Design review of a minibinder against a DUF3077 domain-containing protein

The target was a DUF3077 domain-containing protein from Pseudomonadaceae, possibly a single domain of it: MANADDTTPPTPRPAGPRFIPLATTSQHSYFAPDAALFLRADAPDEALYDAAEDRMSAALDMLAVLERVDQDDAAIPNVFLICRALLLLISDAQSLYQAEHDRRRRRA

The starting design was a 63-residue minibinder: MKKLIKKLKKLLKKVSPDNIDIKTFIEILKIIIELAPNSENPDEVKEILRDIGNAIWEKRKKQ

This is the structural model for those sequences.
């Protein structure tokens, strides 16, 4: 398996993984150079779907808890703070679903 | 899915920076969670998420 360490196959040395800005509304800008969140360009489709599902599942769990809390006027400002966190999760999940969907469409 | 998008747009008409009802907002999020994995128009869902985020930010500025 391991060959001589100072030689490589005739293929060029890879430059490393490419990253594409994650097109999520959870960040102020998703245009480079201002983006902070990136998607690995060659991430497997399953990894994109799993990351989206994890975030969506967390958002659904939080929402279920929130629906059980008595939401009289004393709790309203705290609920909106929690809704910001929900929005971040859902926005990231949406962008991951969209990236996975766009890949499938290109292959079709 | 068209029923959900139609319902979502109806609920969004109730949302403004000055008048966000938390129960309406929760219902909006529930619909988006259902739409996001399977939307035929993901860009529309993304723009709705942006609009909601802007409305929340404007409400915080007024408190």
């Amino acid at each position: 398996m391991a060959n001589a360490d100072d030689t490589t196959p005739p293929t060029p040395r890879p430059a490393g993984p490419r990253f594409i800005p994650l097109a999520t509304t959870s960040q102020h800008s998703y245009f480079a150079p201002d983006a902070a969140l990136f998607l690995r360009a060659d991430a497997p489709d399953e990894a994109l779907y799993d990351a989206a599902e994890d975030r969506m599942s967390a958002a659904l769990d939080m929402l279920a808890v929130l629906e059980r809390v008595d939401q009289d006027d004393a709790a309203i400002p705290n609920v909106f703070l929690i809704c910001r966190a929900l929005l971040l999760l859902i926005s990231d999940a949406q962008s991951l679903y969209q990236a996975e969907h766009d890949r499938r469409r290109r292959r079709a | 899915m068209k029923k959900l998008i139609k319902k979502l747009k109806k609920l969004l008409k109730k949302v403004s920076p000055d008048n966000i009802d938390i129960k309406t907002f929760i219902e909006i999020l529930k619909i988006i969670i259902e739409l996001a994995p399977n939307s035929e128009n993901p860009d529309e869902v993304k723009e709705i998420l942006r609009d909601i985020g802007n409305a929340i930010w404007e409400k915080r500025k007024k408190q």

All structures and binding changes described here were computed, and none was measured.

The starting design served as the first template, the best design so far against which a variant was compared. The mutations K30S and K46Q replaced two binder lysines. K30 had lain against target L63 and formed a salt bridge with E67, while K46 had hydrogen-bonded to the target's A23 backbone, Q94 and Q98. This variant was predicted to perform far worse than the template. It could not be placed reliably on the target, so its contacts were unknown. Losing two long, charged side chains may have removed polar anchors from both binding helices.

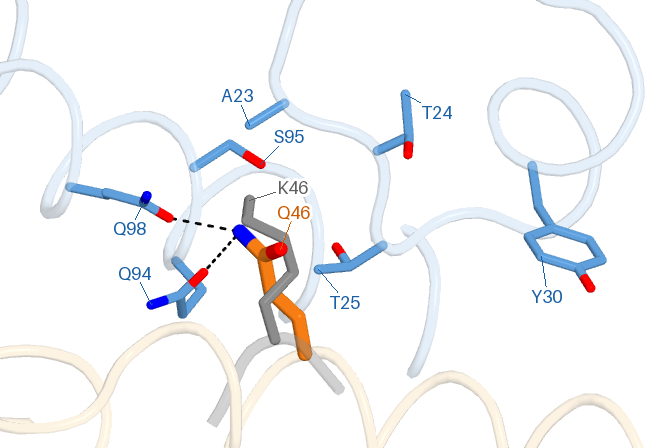
K46Q near target A23, Q94 and Q98, with the old side chain gray, the new one orange and target residues blue. Each close-up shows one of several predicted models, with close polar atoms joined by dashes; the discussion ignores those that don't recur across predictions.

D43T changed an aspartate in the binder's third helix that had hydrogen-bonded to target Q98. Predicted binding went down. T43 only grazed Q98, suggesting that threonine's short, branched side chain could not stand in for the carboxylate as a hydrogen-bond acceptor.

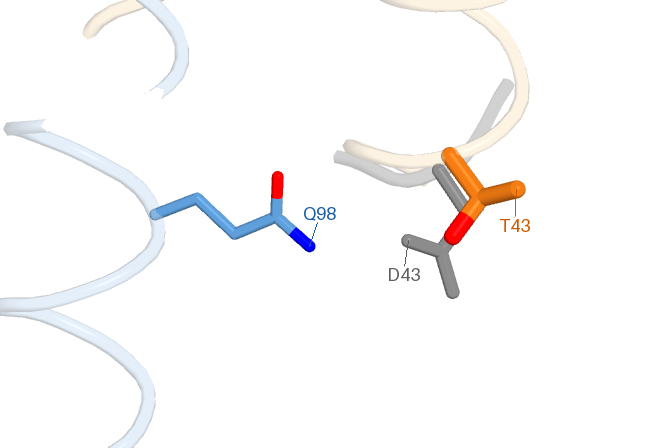
D43T beside target Q98.

A36V and R60K were tried together. Binder A36 had touched target Q94 and Y97, and binder R60 had sat near the similarly charged target R84. The pair was predicted to be neutral for binding and was not kept. V36 additionally reached target M56, while K60 still put a positive charge beside R84. The extra contact either mattered little here or was offset by R60K.

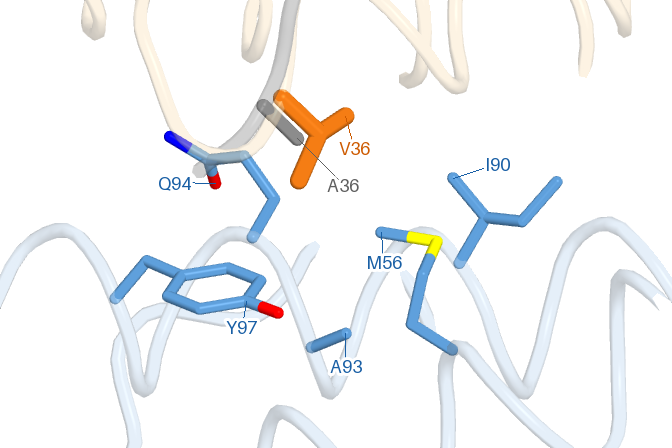
A36V among target M56, Q94 and Y97.

P42L and K46R both lay in the third helix. Binder P42 had touched target Q98 and made a backbone hydrogen bond to Q94, close to the bonds from K46 to A23, Q94 and Q98. The variant performed worse than the template in the prediction. L42 added contacts with target Y97 and H101, but R46 held only the A23 bond, and binder D43 lost its bond to Q98. The broken polar network probably outweighed the added packing.

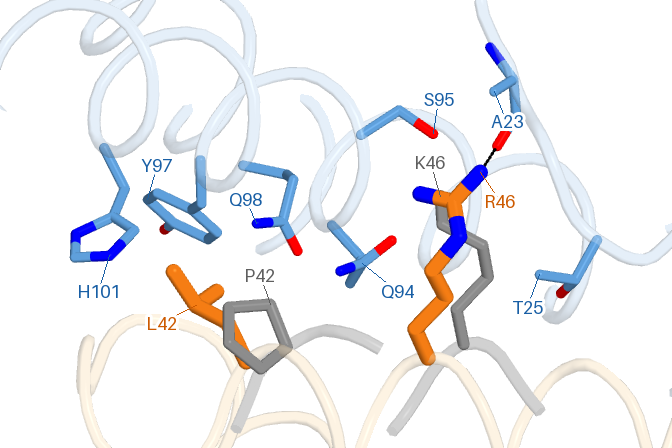
K46R and P42L with target A23, Q94, Y97, Q98 and H101.

A36V returned alongside I56L, which changed a binder residue resting on target R84. Position 36 again began as the alanine against Q94 and Y97. Computed binding rose, and this variant became the template. V36 again reached target M56, and L56 of the binder stayed on R84. Since A36V had brought no gain with R60K, leucine's shape or its greater helix preference may have helped, but neither mutation was tested alone.

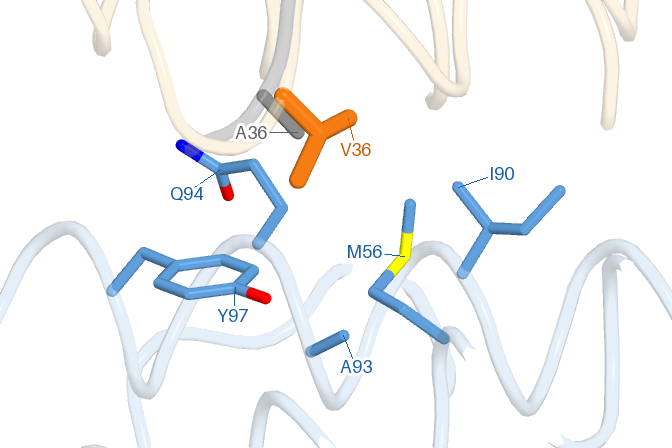
A36V with target M56, I90, Q94 and Y97.

I22L and W57D came next. In the new template, binder I22 had packed against target Q71, V79 and F80, whereas W57 had no consistent partner. The pair was predicted to be beneficial, and both mutations were carried forward. L22 extended to target V69, D57 formed a salt bridge with R84, and binder L56 gained target C83, although binder R50 lost a hydrogen bond to Y30. Fuller hydrophobic packing and a complementary charge for R84 were both plausible causes.

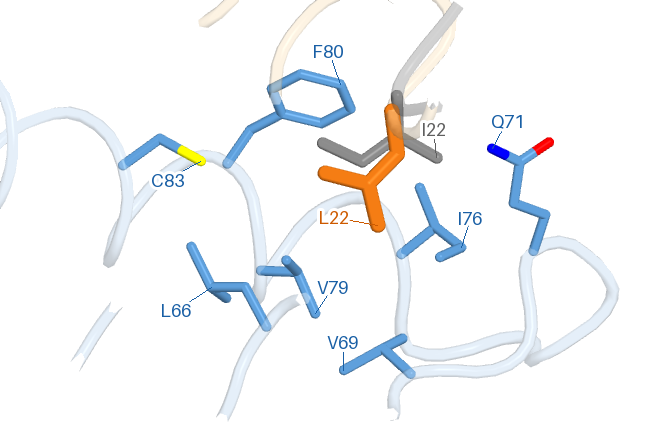
I22L among target V69, Q71, V79 and F80.

V36Y and D57Y put tyrosines in place of the binder valine against target M56, Q94 and Y97 and the aspartate paired with R84. The variant was expected to bind far less well than the template. No trustworthy binding arrangement emerged. A large ring may have crowded the space that had held alanine and valine, and tyrosine could not supply the charge for the salt bridge.

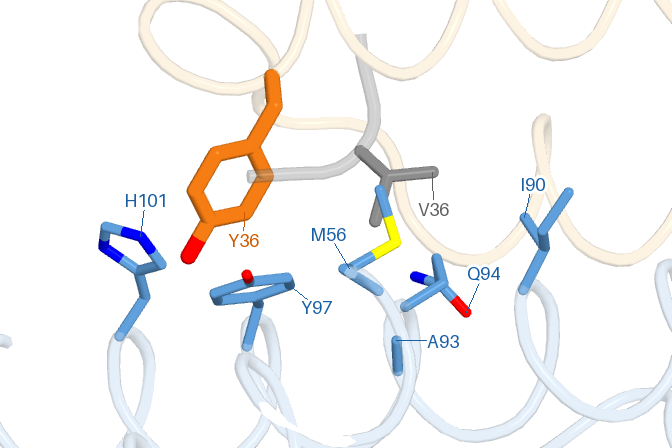
V36Y near target M56, Q94 and Y97, with the variant overlaid on the template's pose.

L22F and F25W enlarged two residues in the binder's second helix. L22 had contacted target V69, Q71, V79 and F80, and F25 had contacted F80 and C83. Modelled binding fell. F22 touched only L66 and V79, and W25 only F80. The larger rings apparently fitted this hydrophobic patch less closely.

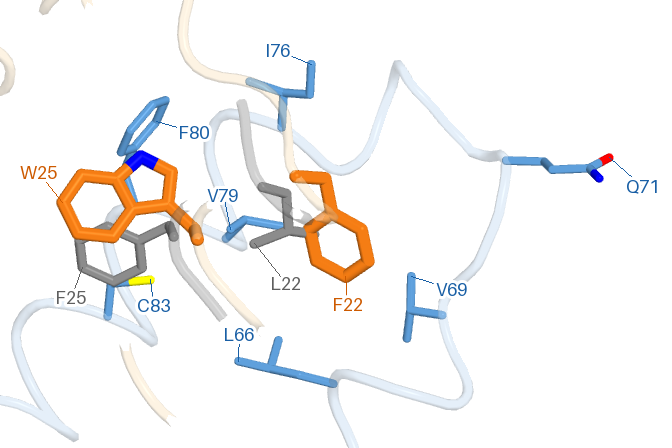
L22F and F25W with target L66, V69, V79, F80 and C83.

L49I altered a third-helix leucine lying against target S91 and Q94. Its predicted effect on binding was neutral, and the template was retained. I49 kept both partners, so the site seemed to tolerate either branching pattern.

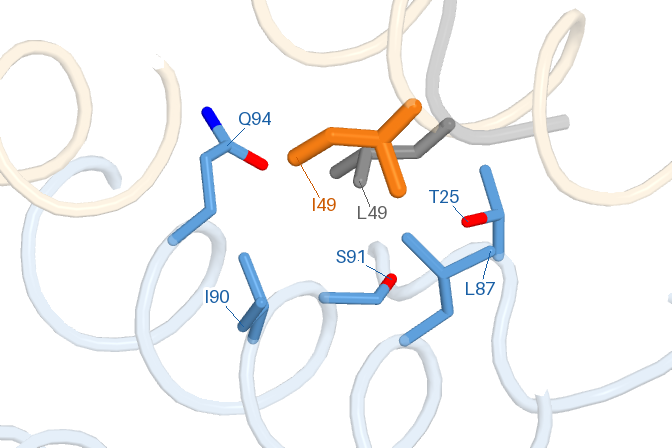
L49I beside target S91 and Q94.

L22M and R50Q changed the binder leucine against target V69, Q71, V79 and F80 and an arginine resting on target T25. The prediction put this variant below the template. M22 gained C83 but lost V69, while Q50 stayed on T25. Like phenylalanine, methionine missed V69, which hinted that leucine fitted better, although removing the charge at position 50 could also have mattered.

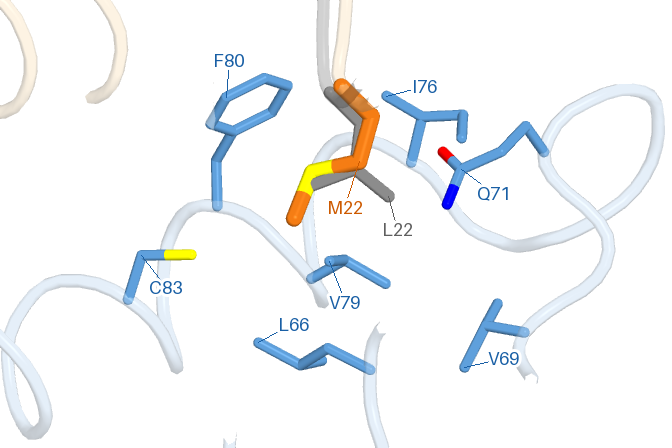
L22M among target V69, Q71, V79, F80 and C83.

I26W and K46Y introduced two aromatic residues. Binder I26 had packed against target L63, L66 and E67, and K46 had touched T25 while bonding to A23, Q94 and Q98. Predicted binding declined. W26 spread onto target V79 and C83, but binder L22 lost V79. Y46 lay against target A23, T24, T25 and Y30 with none of the lysine's hydrogen bonds. The added bulk seemed to displace useful interactions.

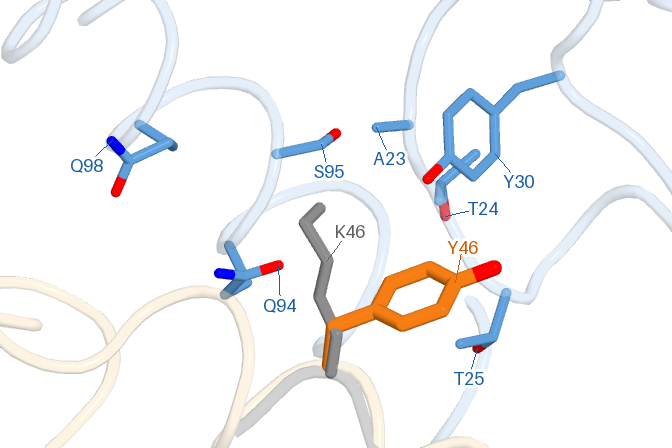
K46Y with target A23, T24, T25, Y30, Q94 and Q98.

P37M and K46S replaced a binder loop proline on target Y97 and the lysine linking A23 to Q94 and Q98. The pair was computed to be highly detrimental. M37 touched target M56 instead of Y97, and S46 bonded to both glutamines but lost A23 and T25. Binder L22, L49 and L56 each lost a partner too. A looser loop and a broken link to A23 may together have shifted the binder.

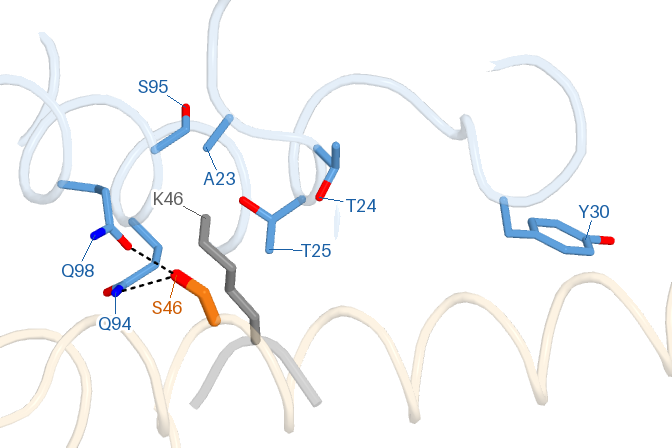
K46S with target A23, T25, Q94 and Q98.

F25P and I26M changed adjacent binder residues, F25 on target F80 and C83 and I26 on L63, L66 and E67. This variant was predicted to fare much worse than the template. M26 preserved the isoleucine's contacts, whereas P25 touched only V79. Proline was the likelier cause, since it removed an aromatic ring and lacks the backbone amide hydrogen used within a helix.

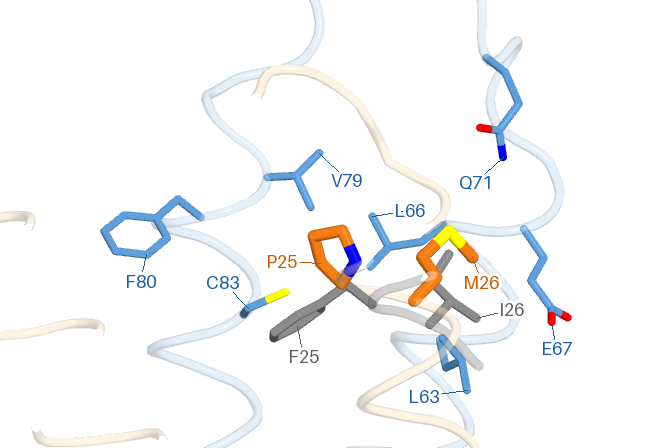
I26M and F25P with target L63, L66, E67, V79, F80 and C83.

P42E replaced the binder proline that, in this template, rested on target Q98. Modelled binding increased, and the variant became the new template. E42 kept Q98 and added a hydrogen bond to H101, a salt bridge with R105 and a backbone bond to Q94. These apparently outweighed any repulsion from nearby target D102. Elsewhere, binder R50 regained its bond to Y30 and Q63 bonded to target N78. As a lone mutation, P42E could be credited with the gain.

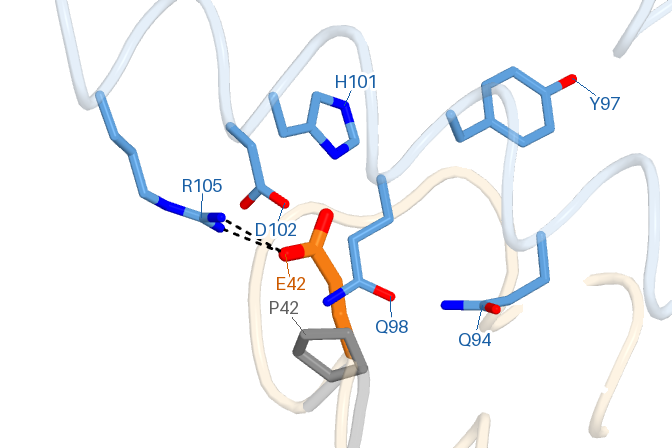
P42E with target Q94, Q98, H101, D102 and R105.

D18E lengthened an acidic binder loop residue that had no lasting contact with the target. The mutation was predicted to be neutral and was not adopted. E18 also stayed clear of the target, which probably explained the lack of effect.

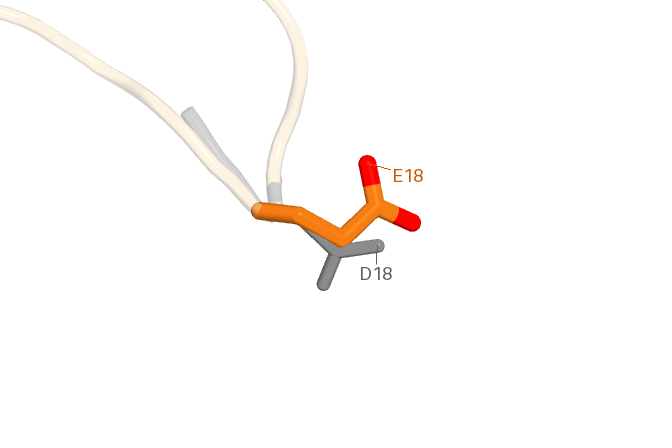
D18E, with no target residue close enough to be drawn.

K23D and P37K changed a binder lysine with no regular target partner and the proline on target Y97. The variant's predicted performance fell far below the template's. D23 only brushed target Q71, while binder I20 and L22 lost their backbone hydrogen bonds to it and L22 lost V69. K37 touched M56 in place of Y97, as methionine had. That repetition suggested that proline held the loop against Y97, although the charge reversal near Q71 may have contributed.

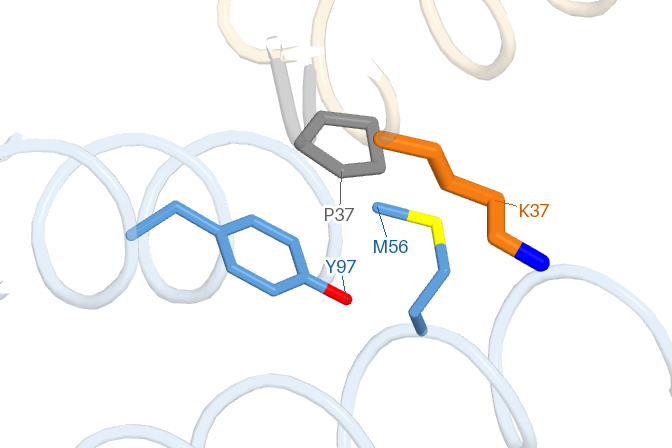
P37K with target M56 and Y97.

L49I was tried again on the current template, where binder L49 lay against target I90 and Q94. Computed binding was essentially unchanged, so leucine stayed. I49 kept Q94 and traded I90 for L87 and S91, apparently an even exchange.

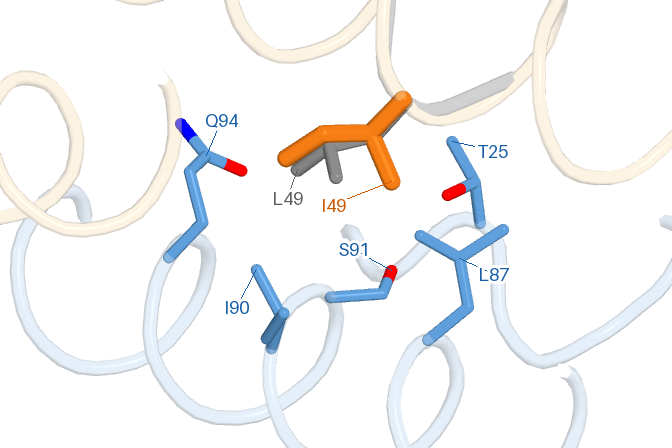
L49I among target L87, I90, S91 and Q94.

The best design carried I22L, A36V, P42E, I56L and W57D, and was predicted to bind far better than the start, with a confidently modelled interface: MKKLIKKLKKLLKKVSPDNIDLKTFIEILKIIIELVPNSENEDEVKEILRDIGNALDEKRKKQ

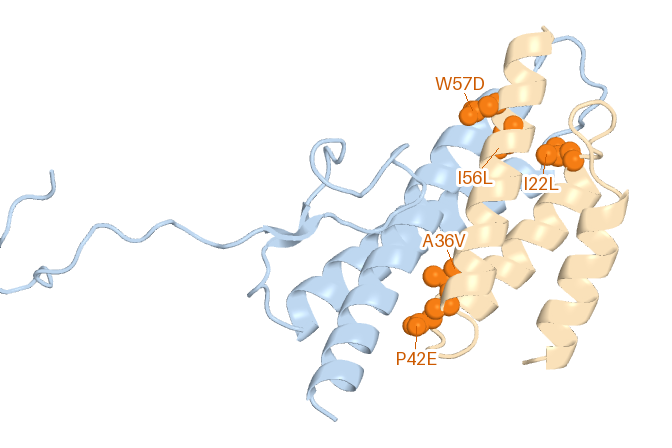
The final complex, with the target pale blue, the binder pale orange and the side chains that differ from the start as orange spheres.

The predictions favored a hydrophobic core of moderate bulk. Binder L22, F25 and L56 covered the patch around target V79, F80 and C83, with backbone bonds from I20 and L22 to Q71. Binder I26, L29 and I33 covered target M56, L60, L63, L66 and I90, and I52 met L87. Position 36 suited a small residue such as valine, position 37 was best left as proline against Y97, and position 49 accepted leucine or isoleucine.

Around that core, the predictions favored matched polar partners: binder E42 for target H101 and R105, D43 for Q98, D57 for R84, K30 for E67, and K46 for A23, Q94 and Q98. They disfavored threonine at 43, along with variants carrying larger aromatics at 22, 25, 26 or 36, proline at 25, or a replacement for P37 or K46. Only the preferences at 42, 43 and 49 rested on single mutations, and the others were inferred from paired changes or modelled contacts.